# Designing a minibinder against cyclic pyranopterin monophosphate synthase

The target is bacterial cyclic pyranopterin monophosphate synthase.

Target sequence: MELSHVDENGAKMVDVGEKSATKRTAVARGEIKTKPETIILLTNKETPKGDVLNTARVAGIMAAKNTSSLIPMCHNVPLDNVKIEFEIGRDKVVVTATAVATYKTGVEMEALVAVSVASLTIYDMLKAVDKSMVIGEICLLKKEGGKSGIYERV

Starting binder: NNLILTEPIVLVKIGGKPIAYYDKSMLGKTASEVAEIFVKEYSTDEKKYKPEISLFDYRGITIPIIDLKRIN

Co-folded model of the target and the binder:
Amino acid sequence: MELSHVDENGAKMVDVGEKSATKRTAVARGEIKTKPETIILLTNKETPKGDVLNTARVAGIMAAKNTSSLIPMCHNVPLDNVKIEFEIGRDKVVVTATAVATYKTGVEMEALVAVSVASLTIYDMLKAVDKSMVIGEICLLKKEGGKSGIYERV
Amino acid sequence: NNLILTEPIVLVKIGGKPIAYYDKSMLGKTASEVAEIFVKEYSTDEKKYKPEISLFDYRGITIPIIDLKRIN
Repeated sequence: MELSHVDENGAKMVDVGEKSATKRTAVARGEIKTKPETIILLTNKETPKGDVLNTARVAGIMAAKNTSSLIPMCHNVPLDNVKIEFEIGRDKVVVTATAVATYKTGVEMEALVAVSVASLTIYDMLKAVDKSMVIGEICLLKKEGGKSGIYERV
Repeated sequence: NNLILTEPIVLVKIGGKPIAYYDKSMLGKTASEVAEIFVKEYSTDEKKYKPEISLFDYRGITIPIIDLKRIN
């Protein structure tokens, strides 16, 4: 008796040919832990690398649109909407991404990729002044749509 | 100039809180048209906004920054 669904050719993309397109929403969150001094620099309009937060916001959106190029088992999902927000703490940046599409699969990977790349962009632009930053707590907060109903992290 | 969005991405500030939006419906609209959409979305009887538009360069792509300024 076979207890798994692994074929002899390895990993396989989800077959979506028989599913109907529905509205799909996903929310992901991540966090960049920093020194407090790094946060002060980050909010300064005269940073050496320009506007770190706006650059990271746009980078996250671009990454969400290109998720199938980064994550090999993801379909190319035409996104309707992506929103990226930052919340600036004393020693961290909280990154939140919301993705929306009308498609046959969910958009949780697009939201997760948006958070990841926005976080990496912040890291890259500030690494000269804070090599101790930690990107972490990247997770799905919520997804809606599809047959499985609503997921919401507790 | 009234920038036409070839990438449907904007940076919006509402009460000083910046948010980035992608929405496919913004493709081909002017920055002013998109700003009015956000004004309508966020204005209420108690809170009226006026947009101020500036530009942000992202790797050669011009992205509007729409600052929603409270007027009441």

All structures and binding effects described here were computed, not measured.

## The binder's second strand and the neighboring target helix

The first design combined K17->R, Y21->D and I61->M, and ranked far worse than the starting binder, the initial baseline. Binder positions 17 and 61 lost their faint target contacts. D21, on the second strand, still lay against target K83, but binder I19 no longer did, and binder Y58 left target M62. Replacing a broad ring with a short acid may have loosened the fit around target K83.

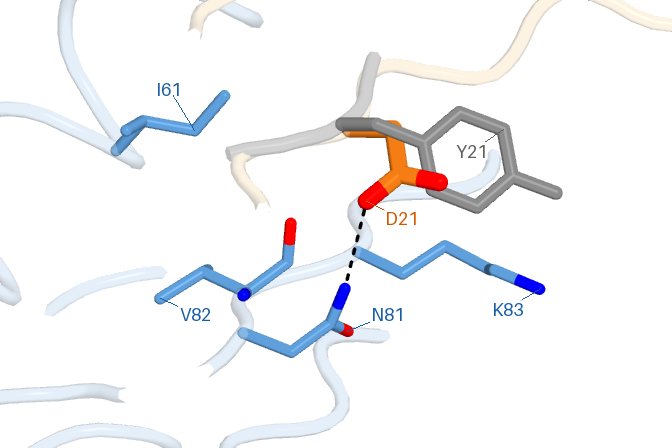
Y21->D near target I61, N81, V82 and K83, with the old side chain gray, the new one orange and target residues blue. In every panel, a dashed line is a polar contact in that particular model; a bond that most other predictions lack is treated as absent in the text.

With E7->D, L11->V and Y58->W, the modelled interaction became much weaker. D7 kept the salt bridge to target K65 but no longer reached target M62. The shorter V11 only grazed target N54 and R57, and W58 retained target T55 and V58 while losing A59 and M62. Each mutation thinned the coverage of this target helix, which plausibly explains the drop.

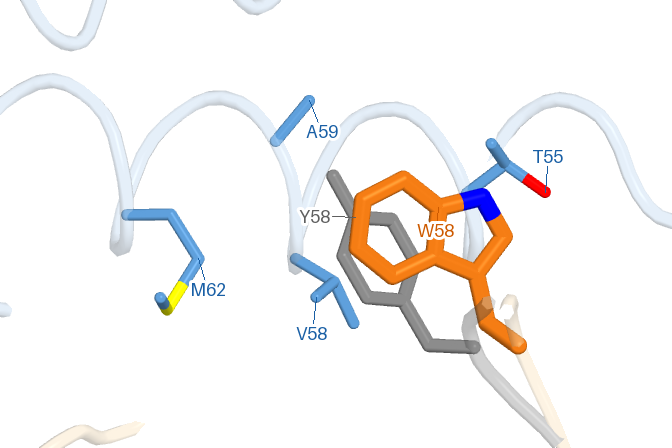
Y58->W beside target T55, V58, A59 and M62.

A design carrying I19->V, Y21->L, D23->E and Y58->N was far less likely to bind, by the model. It could not be placed reliably, so its contacts are unknown. In the baseline, I19 and Y21 covered target K83, D23 hydrogen-bonded to target N81, and Y58 lay along the helix. A small, polar asparagine would probably replace little of that ring's nonpolar surface.

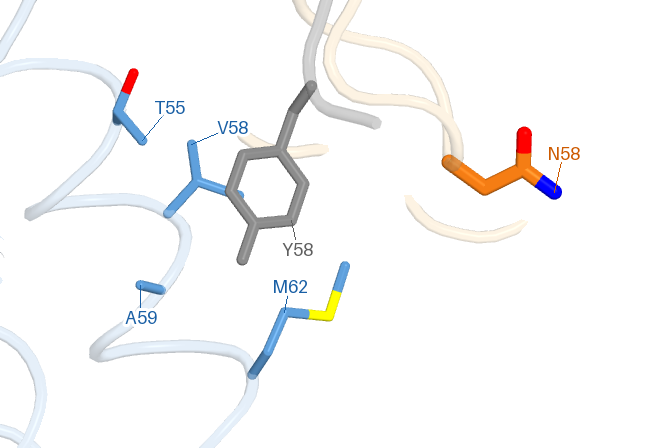
Y58->N, with the variant laid onto the earlier design's pose, near target T55, V58, A59 and M62.

E7->I, I19->V, Y22->A and F56->L together ranked far worse, and left the binding mode uncertain. Isoleucine could not reproduce E7's salt bridge to target K65. Alanine removed a ring that had touched target I61, K65 and L79 through V82, while leucine displaced the ring resting on target N54 and T55.

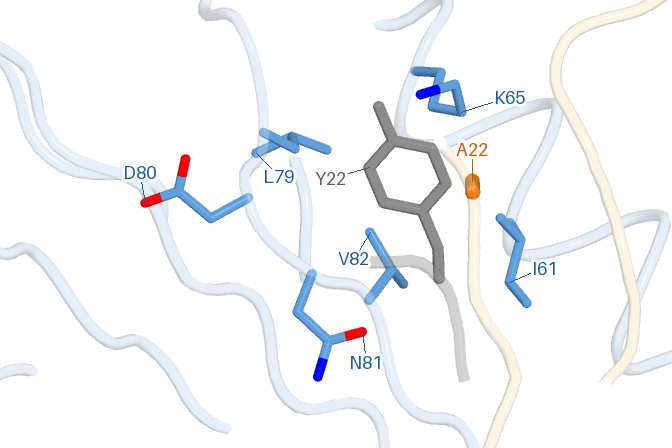
Y22->A with target I61, K65, L79, D80, N81 and V82.

Combining E7->I, I9->F, F56->K and Y58->L greatly weakened the modelled interaction. No dependable pose emerged. All of these positions had faced the target helix, with I9 against target I61 and M62. Losing both aromatic rings of the binder's third strand, while enlarging position 9, may have spoiled that fit.

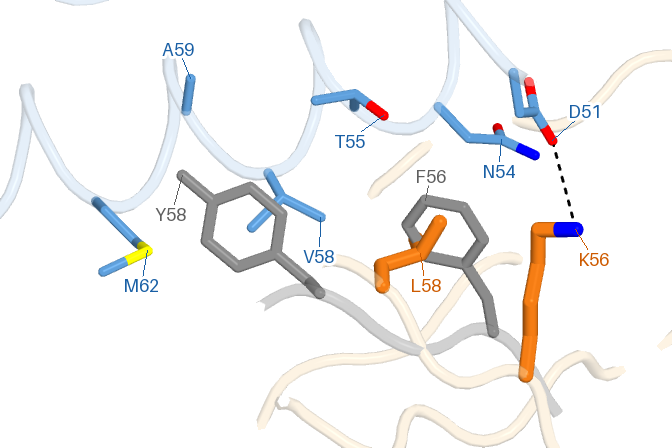
Y58->L and F56->K near target D51, N54, T55, V58, A59 and M62.

The design with E7->G, Y21->Q and Y22->F also ranked far worse. Its placement was unresolved. Glycine removed the charge that had paired with target K65, glutamine replaced the ring over target K83, and phenylalanine lacked the hydroxyl of Y22. Their separate effects could not be distinguished.

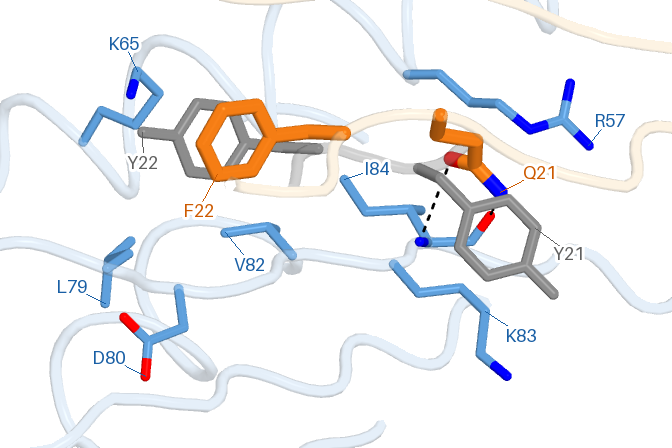
Y22->F and Y21->Q with target R57, K65, L79, D80, V82, K83 and I84.

After I9->G, P18->W, I19->E and F56->H, binding was much less likely, by the model. The complex was too uncertain to inspect. Glycine stripped away the side chain that had met target I61 and M62, and E19 would have put an acid near target E85, possibly causing repulsion.

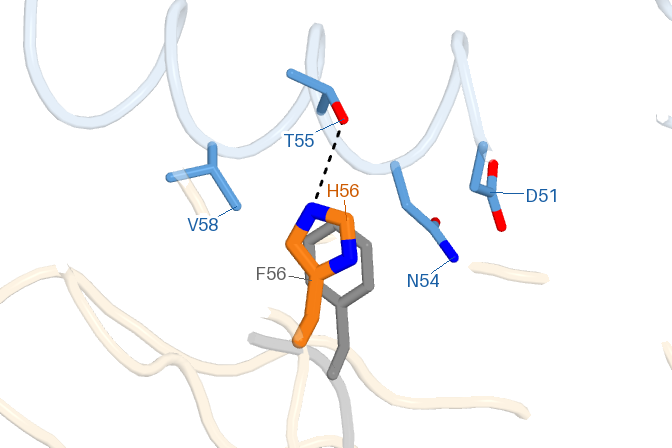
F56->H beside target D51, N54, T55 and V58.

## Around target R57 and the adjacent strand

E7->Y, A20->F, Y21->W and I65->F made the modelled interaction far weaker, with no trustworthy pose. Binder A20 had sat against target R57 while its backbone hydrogen-bonded to target I84. Such strand pairing holds the chains close, so a large ring may not have fitted.

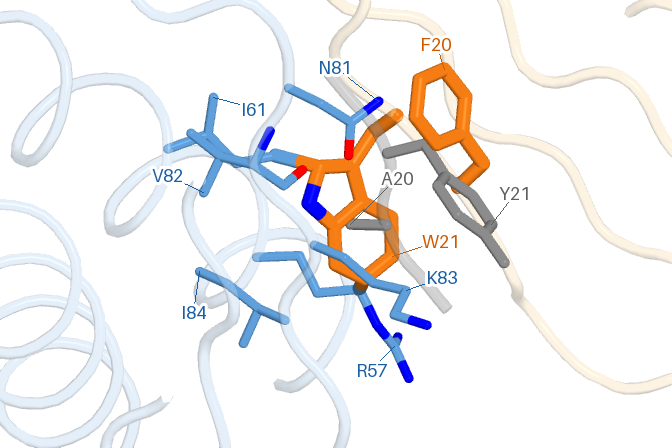
A20->F and Y21->W near target R57, I61, N81, V82, K83 and I84.

The combination of L11->Y, A20->W and K24->R ranked far worse, again without a settled placement. R24 preserved the charge that had paired with target D80. Crowding seems a likelier problem, since binder positions 11 and 20 both bordered target R57 and both grew.

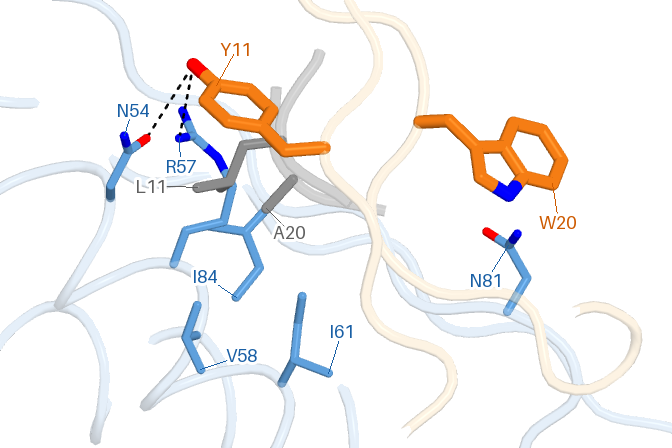
L11->Y and A20->W with target N54, R57, V58, I61, N81 and I84.

Next came G16->K, P18->F and Y22->D, which ranked better and became the baseline. Proline had touched only target R57. F18 also reached target L53 and I88, and formed a backbone hydrogen bond with target F86. Unlike proline, phenylalanine has a backbone NH to donate, which may have helped extend the strand pairing. The backbones of binder V12 and I19 gained hydrogen bonds to target R57, while K16 brushed target F86 through I88.

D22 covered less surface than tyrosine but kept the backbone bond to target V82 and took over E7's salt bridge to target K65. Binder D23 and K24 lost their hydrogen bonds to target N81 and D80, respectively. The grip thus shifted toward target F86, though no single mutation can take the credit.

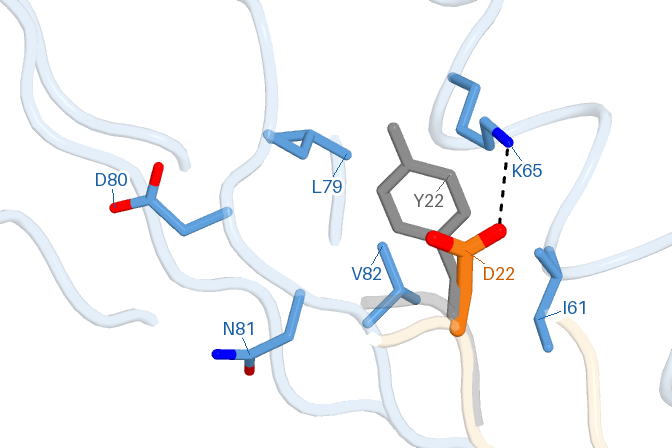
Y22->D with target I61, K65, L79, D80, N81 and V82.

F18->K, D22->Y and F56->S left the binder far less likely to bind, by the model. K18 kept the backbone bond to target F86 but lost target I88 and brought a positive charge close to target K45. S56 made no lasting contact. Restoring Y22 brought back binder E7's salt bridge and K24's backbone bond, which apparently could not compensate.

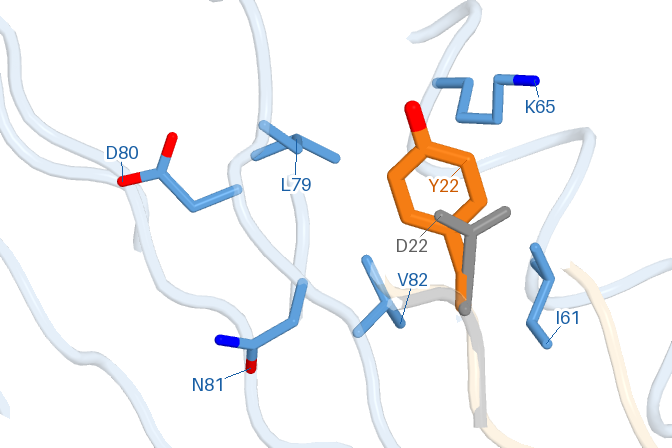
D22->Y with target I61, K65, L79, D80, N81 and V82.

With I19->T, D22->W and Y58->F, the ranking stayed about the same, and the baseline was kept. T19 retained its backbone bond to target R57 but lost target E85. W22 traded the salt bridge for wider contact with target L79 through N81, and binder K24 paired with target D80 again. F58 touched target V58 just as tyrosine had, suggesting that the hydroxyl was dispensable.

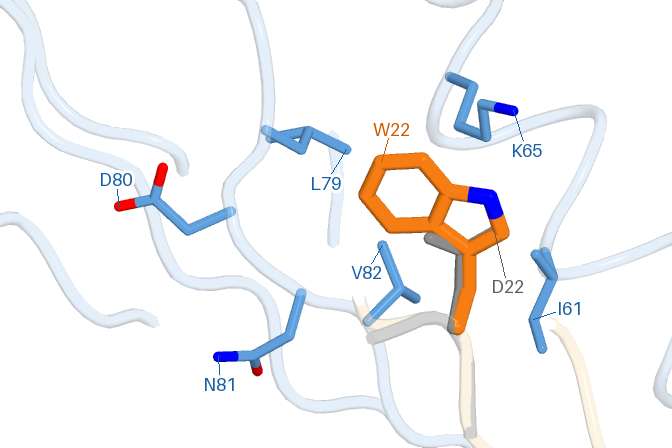
D22->W with target I61, K65, L79, D80, N81 and V82.

## Target F86 to I88 and the binder's third strand

The design with F18->I, I19->W, F56->S and Y58->T ranked far worse and could not be positioned with confidence. It removed the rings that had met target L53 and I88 on one side and target N54, T55 and V58 on the other. Smaller replacements probably left these surfaces poorly covered.

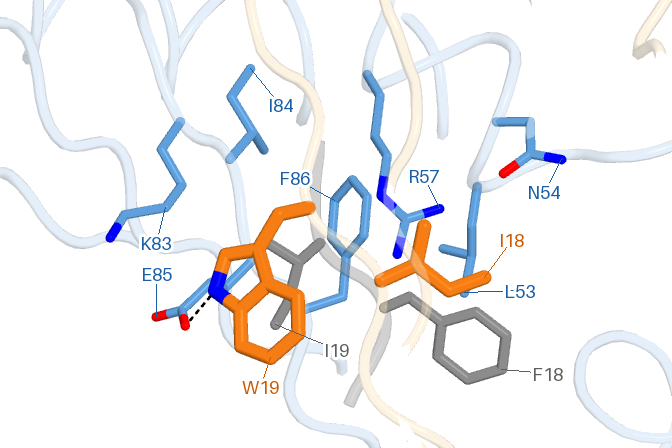
F18->I and I19->W near target L53, N54, R57, K83, I84, E85 and F86.

L3->F, K16->R, K17->R and I61->M strengthened the modelled interaction, and all were carried forward. In the binder's loop, K16 had only skimmed the target. R16 lay against target I88 and hydrogen-bonded to its backbone through both main chain and side chain, as suits arginine's long, donor-rich side chain. R17 preserved a salt bridge with target E85, F3 made no stable contact, and M61 remained peripheral. Binder F56 and Y58 gained target D51 and T55, respectively.

R16 is the likeliest contributor, although it was not isolated. Since K17->R and I61->M also appeared in the first design, suspicion for that drop falls on Y21->D, albeit in a different background.

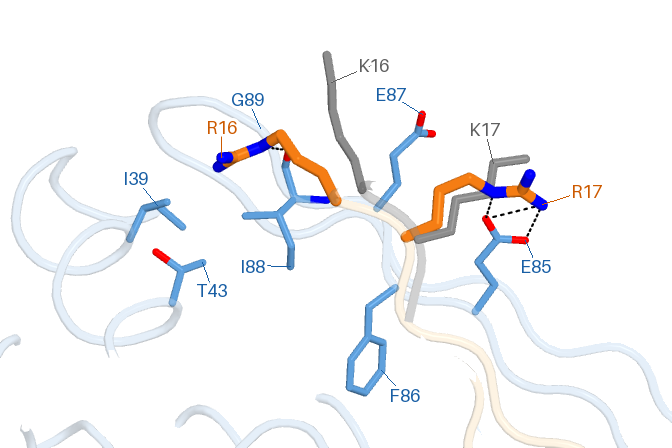
K16->R and K17->R near target I39, T43, E85, F86, E87, I88 and G89.

Introducing F18->M, I19->V, F56->Q and I65->F made binding much less likely, by the model. Flexible M18 held target R57 but lost target L53, F86 and I88, and binder R16 lost its main-chain bond to target I88. Q56 only skimmed target K49 and N54. V19 and F65 changed less, pointing toward the lost rings as the cause.

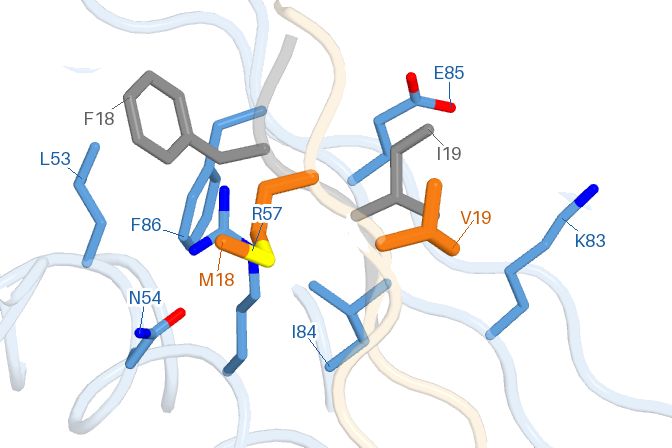
F18->M and I19->V near target L53, N54, R57, K83, I84, E85 and F86.

L11->I, R16->K and K24->D ranked far worse. I11 kept target N54 but lost R57 and V58, perhaps because it branches closer to the backbone than leucine. K16 let go of target I88, and position 24 had no lasting contact before or after. Binder F18 lost target L53 and its bond to target F86, and V12 its bond to target R57, suggesting that these neighboring contacts support one another.

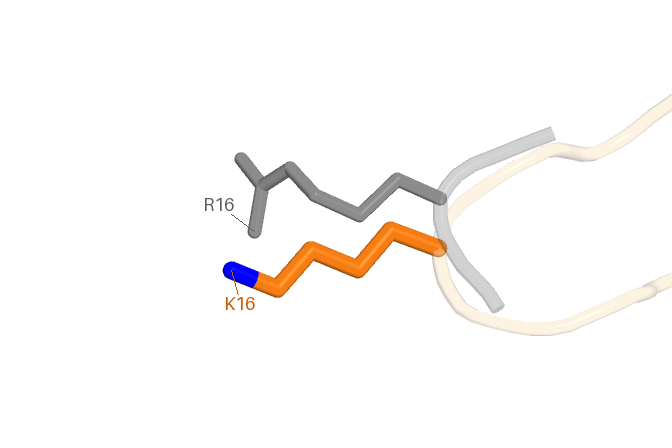
R16->K, with the old binder laid onto the new pose and no target residue close enough to be drawn.

## What the target wants from a binder

The best design carried L3->F, G16->R, K17->R, P18->F, Y22->D and I61->M. It ranked far better than the start, with a confidently predicted interface.

Final binder: NNFILTEPIVLVKIGRRFIAYDDKSMLGKTASEVAEIFVKEYSTDEKKYKPEISLFDYRGMTIPIIDLKRIN

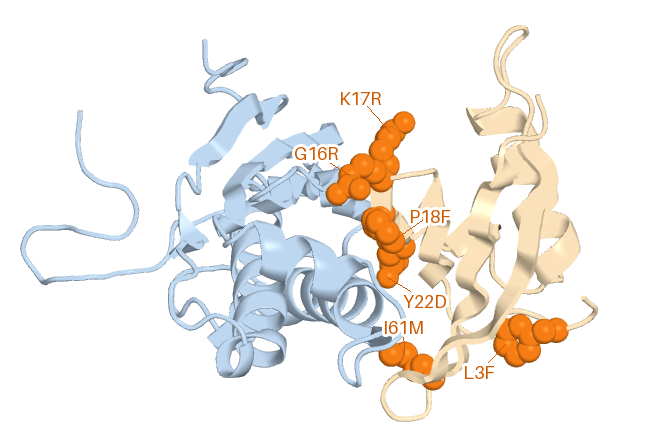
The whole final complex, with the target pale blue, the binder pale orange and side chains that differ from the start as orange spheres.

The predictions favor a binder whose backbone pairs with target V82, I84, F86 and I88, through binder positions 22, 20, 18 and 16. Along that stretch, they favor arginine at 16, a positive charge at 17 facing target E85, phenylalanine at 18, a small residue at 20, and I19 and Y21 over target K83. Position 22 appears more tolerant, accepting an acid beside target K65 or a large ring.

Against the target helix, the predictions favor nonpolar I9, leucine at 11, phenylalanine at 56, and tyrosine or phenylalanine at 58. They disfavor bulk at 20, a positive charge at 18, an acid at 21, and loss of the rings at 18, 56 or 58. Because every design changed several residues, these preferences remain inferences.